Target: KTSC domain-containing protein, from Rhizobiaceae.

Target sequence: MHRIAVSSRLIAEIAYDPDRQHLDVTFQDGVVRELAQVPTKTVSGLLTATSPGSYYMTYIRKVFPRRDGTAASQSARTA

Starting binder, a nanobody: EVQLVESGGGLVQAGGSLRLSCVASGISLEYNINAWYRQPPGNERDWVATIWKGLILYADSVKGRFTVSRDNAKNTLYLQMNSLEPEDTATYYCWDDKYKIWGQGTLVTVSS

The predicted pose of the binder on its target:
Amino acid sequence: MHRIAVSSRLIAEIAYDPDRQHLDVTFQDGVVRELAQVPTKTVSGLLTATSPGSYYMTYIRKVFPRRDGTAASQSARTA
Amino acid sequence: EVQLVESGGGLVQAGGSLRLSCVASGISLEYNINAWYRQPPGNERDWVATIWKGLILYADSVKGRFTVSRDNAKNTLYLQMNSLEPEDTATYYCWDDKYKIWGQGTLVTVSS
């Protein structure tokens, strides 16, 4: 997984594993969001967006499940 | 003065291979986001692949068949295309995100 600095007021960097489709987003305040099932096209869109922060809020935030160990992001229990 | 020039397109049989090149002049590719796009006849331009440093991303339709690489010493972006299908027929364009420029395109025709 390679870490990539992003020019954004919201996002400091991302790390992405295309084989697993895992996306980690590190925000400017240091918080890290660990996401799963993120398509490569979406990550390329994020990297090339005019506003990566706006792209994230529109197309990524709350769209993809979390994988950071929270039961909600990986949960068969929500059934 | 600043330009990207694609080459290597042509007519190829289904199942065949081609290697596309994109030579940059007036800019350096090394630290930029670069991408390949393609425009099938009569359709919109579709994303194919993106390279930035050690990160390489592929569209699902080409993953496992296409390989992107960059030779920074030659200031050249490559697209190796294997197992070509008629649906891969398109004009292929390279893109540099820092300067927001396209190449002129190189036509790839895959016959069945």

Every structure here, and every gain or loss in binding, comes from computation and not from an experiment. Residues are numbered sequentially along each chain.

## Step 1: L55I with L57N

Problem: The starting design is the first running best. Two CDR2 leucines of the binder change together: L55 becomes isoleucine and L57 becomes asparagine. How does the pair fare?

Solution: The pair is disfavored by the calculation, and the running best stays as it was. In that design, L55 rests against target I4, while L57 sits among target Y16, P18, T40, V43 and S44. The variant has no reliable modelled pose, so its new contacts cannot be read. A likely reason is that polar asparagine suits this partly greasy pocket less well than leucine, though the step does not separate the two edits.

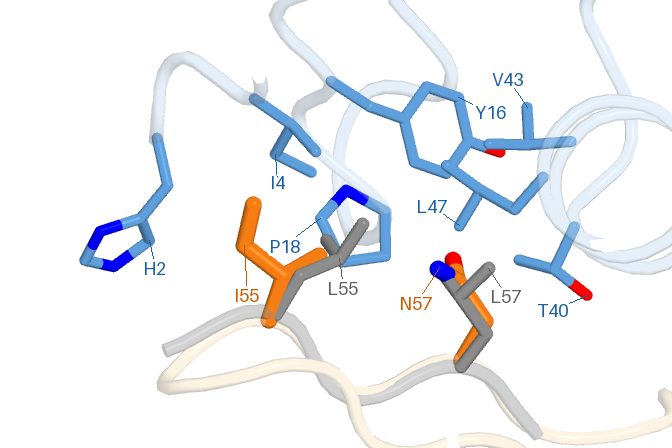
Close-up of L55I and L57N laid onto the earlier design's pose, with the old side chains in gray, the new ones in orange and target residues including I4, Y16, T40 and V43 in blue. Throughout, dashed lines are the polar contacts of just the one model drawn; a bond that most other predictions lack is treated as absent in the text.

## Step 2: I33V

Problem: In CDR1 of the binder, I33 becomes valine, which is also greasy but slightly smaller. Does the trimmed side chain matter?

Solution: Predicted affinity is essentially unchanged, and the edit is not carried forward. I33 lies against target L47, and V33 does the same. Nearby, the binder's W52 also picks up target V6. Both side chains are nonpolar, which probably explains why the swap is tolerated.

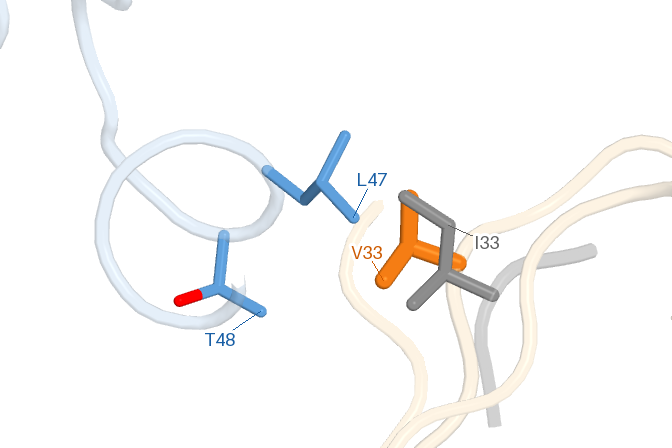
Close-up of I33V beside target L47 and T48.

## Step 3: G54H with L57W

Problem: Two CDR2 edits arrive together. G54 gains a histidine side chain, and L57 becomes tryptophan, which is larger and aromatic. Can this part of the interface take the extra bulk?

Solution: The combination is predicted to weaken binding, so the running best is kept. Before the edits, G54 only grazes target H2, while L57 is surrounded by target Y16, P18, T40, V43 and S44. No dependable pose emerges for the variant. Tryptophan is greasy, as leucine is, so lost greasiness is not the obvious culprit; its size may be, but G54H could share the blame.

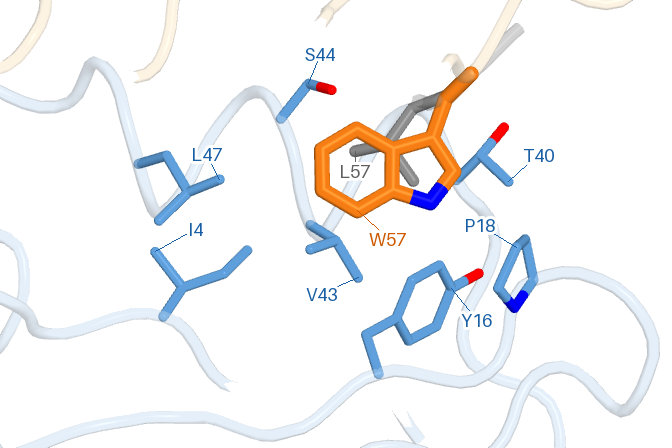
Close-up of L57W among target Y16, P18, T40, V43 and S44.

## Step 4: D97S

Problem: D97, in CDR3 of the binder, becomes serine. The negative charge goes, and a small polar group remains. Is the charge needed?

Solution: The calculation sees no real difference, and D97 stays in the running best. D97 touches target T48, but the serine variant gives no trustworthy pose, so its contacts offer no explanation. The result suggests that the negative charge contributes little here.

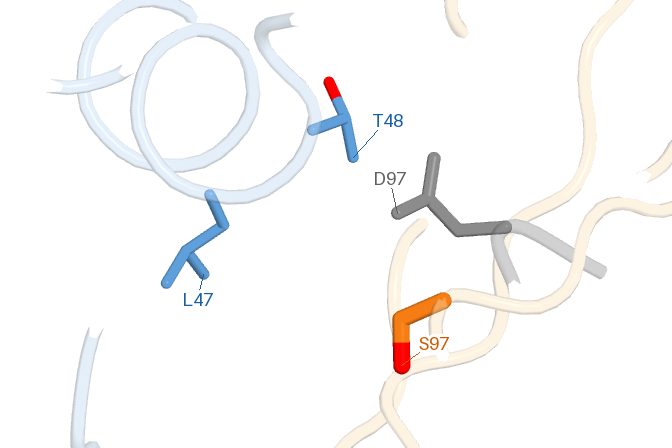
Close-up of D97S near target L47 and T48.

## Step 5: G54F with L57S

Problem: CDR2 changes at two positions again: G54 becomes phenylalanine, large and greasy, and L57 becomes serine, small and polar. What does the exchange do?

Solution: Predicted affinity decreases, and neither edit is kept. G54 had only a glancing contact with target H2, whereas L57 was in touch with target Y16, P18, T40, V43 and S44. The variant's pose is too uncertain to show what replaces them. Serine offers far less greasy surface than leucine, which may be part of the loss, but the effect of G54F is not isolated.

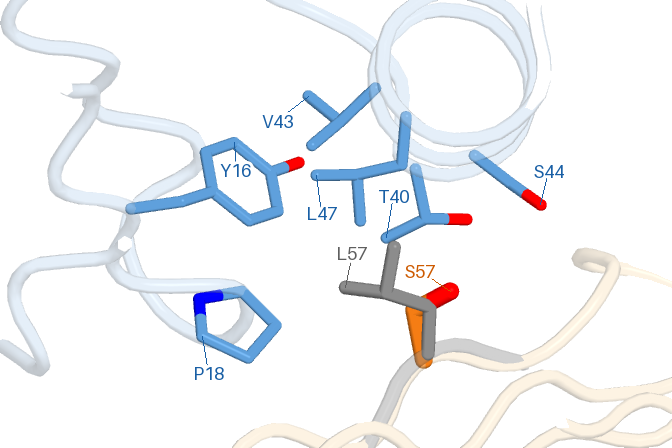
Close-up of L57S laid onto the earlier design's pose, with target Y16, P18, T40, V43, S44 and L47.

## Step 6: D97N with K100R

Problem: Two CDR3 residues of the binder change. D97 becomes asparagine, losing its charge but staying polar, and K100 becomes arginine, keeping its positive charge. Does the loop gain anything?

Solution: The pair is favored by the calculation and becomes the running best. D97 touched target T48; N97 keeps that contact and its side chain adds a hydrogen bond to the backbone of target L47. K100 had no lasting contact, whereas R100 hydrogen-bonds to the T48 backbone and to T50, and also lies against T50. The added hydrogen bonds probably help, though the edits' shares cannot be told apart.

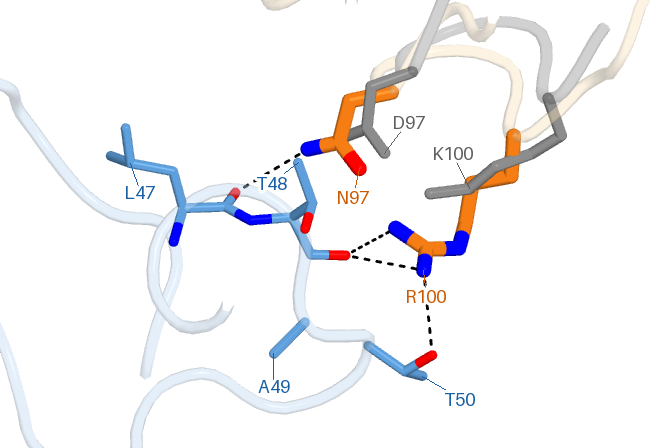
Close-up of D97N and K100R with target L47, T48, A49 and T50.

## Step 7: G54R with L55H

Problem: In CDR2, G54 becomes arginine, long and positively charged, and its neighbor L55 becomes histidine, which is more polar than leucine. Do these side chains suit the target?

Solution: They are predicted to weaken binding, and the running best stands. In it, L55 meets target H2, I4 and P18; H55 keeps only H2. R54 finds no stable partner, where G54 had merely grazed H2. Histidine's polarity may fit poorly beside I4 and P18, although G54R could also contribute.

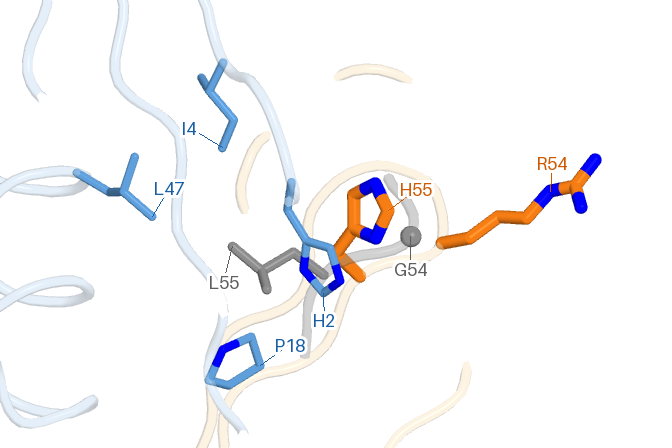
Close-up of G54R and L55H with target H2, I4, P18 and L47.

## Step 8: G54N with L57N

Problem: Asparagine now replaces both G54 and L57 in CDR2. How does the running best respond to two polar side chains here?

Solution: Predicted affinity falls sharply, and both edits are dropped. L57 had been nestled against target Y16, T40, V43 and S44, with G54 barely reaching H2. The model finds no pose worth trusting for the variant. Swapping a greasy side chain for a polar one at 57 is a plausible cause, but G54N came with it.

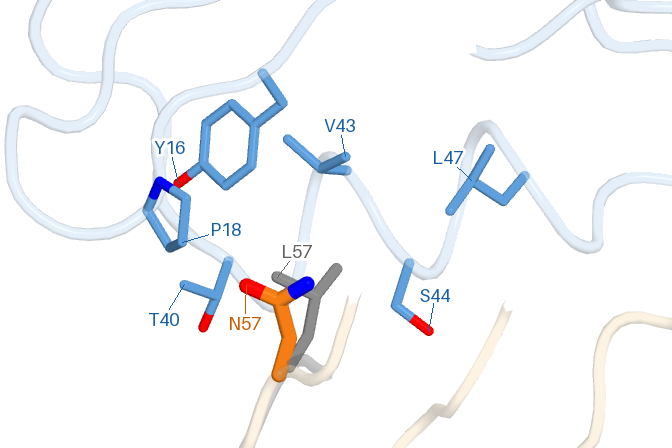
Close-up of L57N laid onto the earlier design's pose, with target Y16, P18, T40, V43, S44 and L47.

## Step 9: I33L

Problem: I33 in CDR1 becomes leucine, equally greasy and the same size but branched differently. Does shape alone matter?

Solution: The edit is disfavored by the calculation, so I33 remains. Both the old and the new side chain rest against target L47, and the listed contacts therefore do not explain the drop. The different branching may fit less well, but that is only a guess.

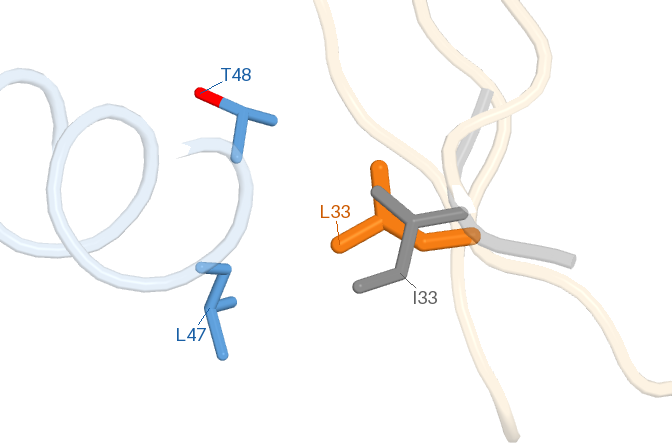
Close-up of I33L beside target L47 and T48.

## Step 10: W52V

Problem: W52, a large aromatic residue in CDR2 of the binder, becomes valine, which is much smaller but still greasy. What does giving up so much side chain do?

Solution: The edit is predicted to strengthen binding by a wide margin, and V52 enters the running best. Tryptophan lay against target I4, and valine still does. The contacts alone do not account for so large a gain; perhaps the smaller residue is simply easier to accommodate.

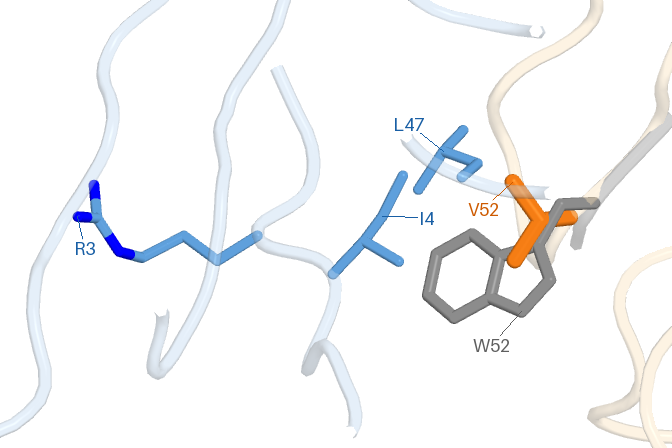
Close-up of W52V with target R3, I4 and L47.

## Step 11: G54Q with N97L

Problem: One edit falls in CDR2, where G54 becomes glutamine, and one in CDR3, where N97 becomes leucine. Can a greasy residue stand in for asparagine at 97?

Solution: The pair lowers predicted affinity and is not adopted. N97 had bonded to the L47 backbone and touched target T48; L97 keeps only the touch. R100 also loses its hydrogen bond to T50. Q54 grazes H2 much as glycine did, while K53 gains I4 and W95 gains T48. Leucine's side chain cannot hydrogen-bond, which probably contributes, though G54Q is not ruled out.

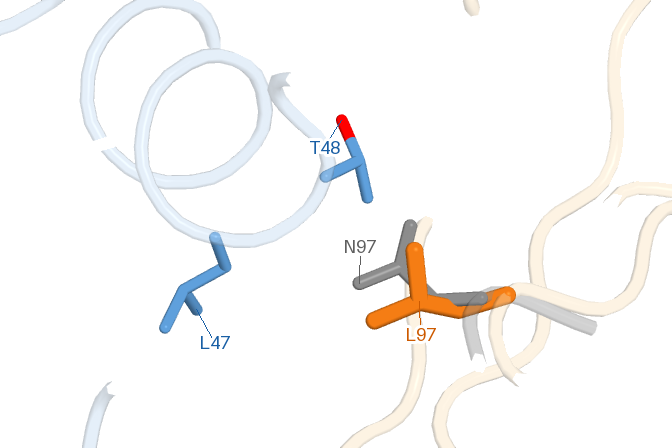
Close-up of N97L with target L47 and T48.

## Step 12: I33V with I56P

Problem: I33V returns, now joined by I56P in CDR2, which puts proline in place of isoleucine. Does the newer background change the answer?

Solution: The prediction barely moves, and the running best is retained. V33 keeps the contact with target L47, and position 56 has no lasting contact before or after. Elsewhere, K53 gains a hydrogen bond to the backbone of target R3, while L55 lets go of I4. This mix of gain and loss may roughly balance.

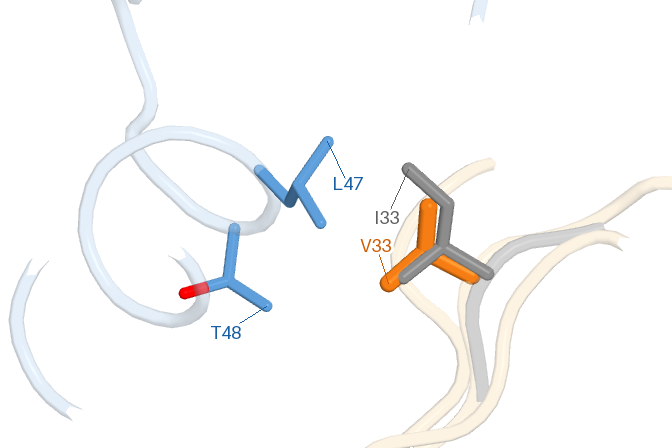
Close-up of I33V beside target L47 and T48.

## Step 13: I33Y with R100V

Problem: I33 in CDR1 becomes tyrosine, larger and aromatic with a polar hydroxyl, and R100 in CDR3 becomes valine, shorter and uncharged. Where does the balance fall?

Solution: The pair is strongly disfavored by the calculation and goes no further. Y33 actually gains contacts: it touches target I4 as well as L47 and hydrogen-bonds to the A5 backbone. But V100 loses the arginine's hydrogen bonds to the T48 backbone and T50, and N97 lets go of L47 and T48, with W95 now against T48. Valine's side chain cannot make such bonds, a likely part of the loss, although I33Y may matter too.

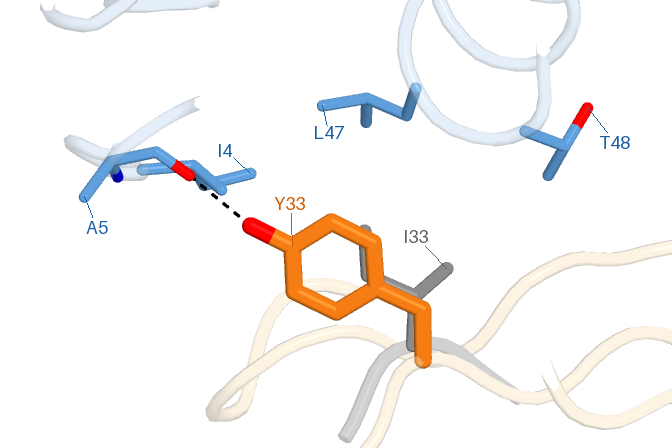
Close-up of I33Y with target I4, A5, L47 and T48.

## Step 14: Y31G with G54K

Problem: A side chain disappears in CDR1, where Y31 becomes glycine, and one appears in CDR2, where G54 becomes lysine. What does the trade bring?

Solution: Predicted affinity increases, and both edits join the running best. Position 31 has no stable target contact in either form. K54 rests against target H2, which G54 had only grazed, and neighboring K53 now reaches I4. The new contacts from CDR2 may help, but the contribution of Y31G remains unknown.

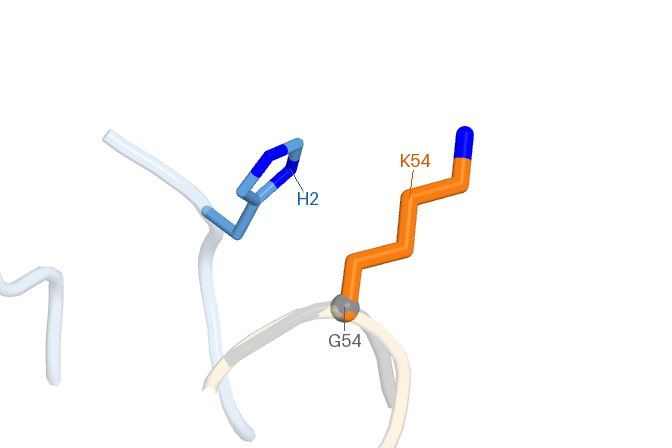
Close-up of G54K beside target H2.

## Step 15: I33D with W95Q

Problem: I33 in CDR1 becomes aspartate, negatively charged, and W95 in CDR3 becomes glutamine, polar and smaller. Can polar groups serve at these positions?

Solution: Together they are predicted to weaken binding severely, and the running best is untouched. I33 had sat firmly against target L47; D33 only grazes L47 and T48. W95's slight touch on T48 vanishes with Q95. V52 gains L47, and N97 trades its bond to the L47 backbone for one to the T48 backbone. A charged group is probably a poor match for greasy L47, though W95Q may add to the damage.

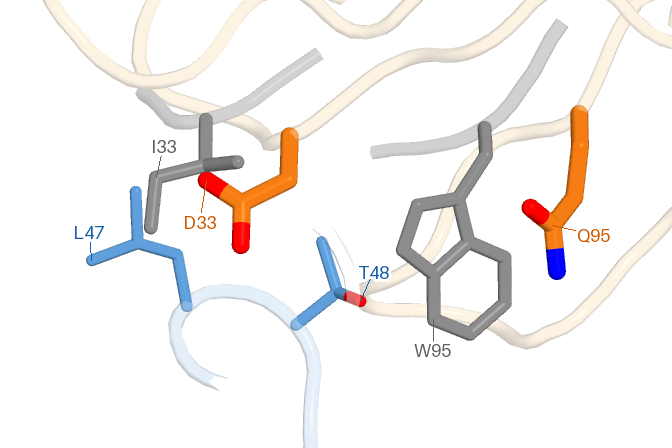
Close-up of I33D and W95Q with target L47 and T48.

## Step 16: I33V with N97R

Problem: I33V appears once more, this time with N97R, which puts a long, positively charged side chain in CDR3. Does 97 accept it?

Solution: This pair is disfavored by the calculation, and the running best holds. V33 still rests on target L47. R97 hydrogen-bonds to the A49 backbone but gives up N97's contacts with L47 and T48, and R100 loses its bonds to the T48 backbone and T50. W95 gains T48. Since I33V made little difference in earlier steps, N97R is the likelier cause, perhaps because arginine is too large here.

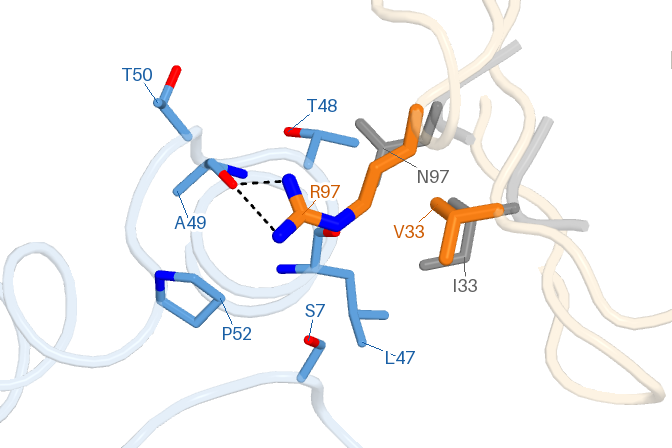
Close-up of I33V and N97R with target L47, T48, A49 and T50.

## The final design

The last running best is the overall best, predicted to bind far more strongly than the start. It carries Y31G, W52V, G54K, D97N and K100R.

Final binder sequence: EVQLVESGGGLVQAGGSLRLSCVASGISLEGNINAWYRQPPGNERDWVATIVKKLILYADSVKGRFTVSRDNAKNTLYLQMNSLEPEDTATYYCWDNKYRIWGQGTLVTVSS

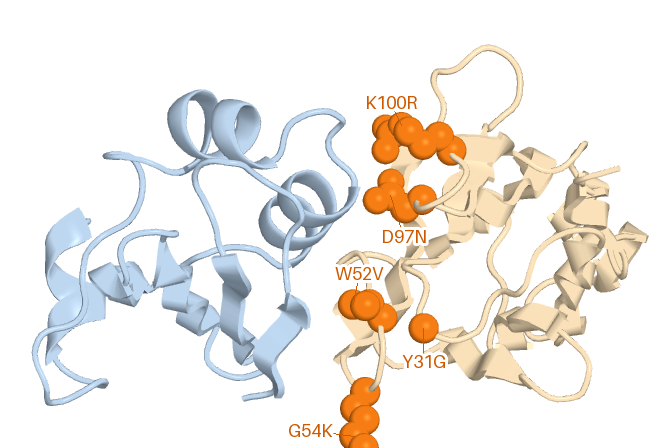
The whole final complex, with the target in pale blue, the binder in pale orange and the side chains that differ from the start as orange spheres.

## What this target wants from a binder

The predictions favor a greasy CDR1 residue at 33, facing target L47. Isoleucine and valine score alike, leucine does worse, and the steps with tyrosine or aspartate do much worse, though each of those had a partner edit.

In CDR2, leucine is the safest choice at 57, against Y16, T40, V43 and S44. Every step replacing it with asparagine, serine or tryptophan lost ground, always alongside another edit. Leucine at 55 also looks worth keeping near I4 and P18. Valine at 52 is the clearest single gain. At 54, lysine came with an improvement, but arginine did not, so positive charge alone is no guarantee.

In CDR3, the predictions favor asparagine at 97 and arginine at 100 as a pair, hydrogen-bonding around L47, T48 and T50. Leucine or arginine at 97, and valine at 100, are best avoided, with the same caution about partner edits.

W47 and T50, which hydrogen-bond to target S44, and Y58, whose backbone bonds to T40, were never varied. Their contacts argue for keeping them, but their importance is untested.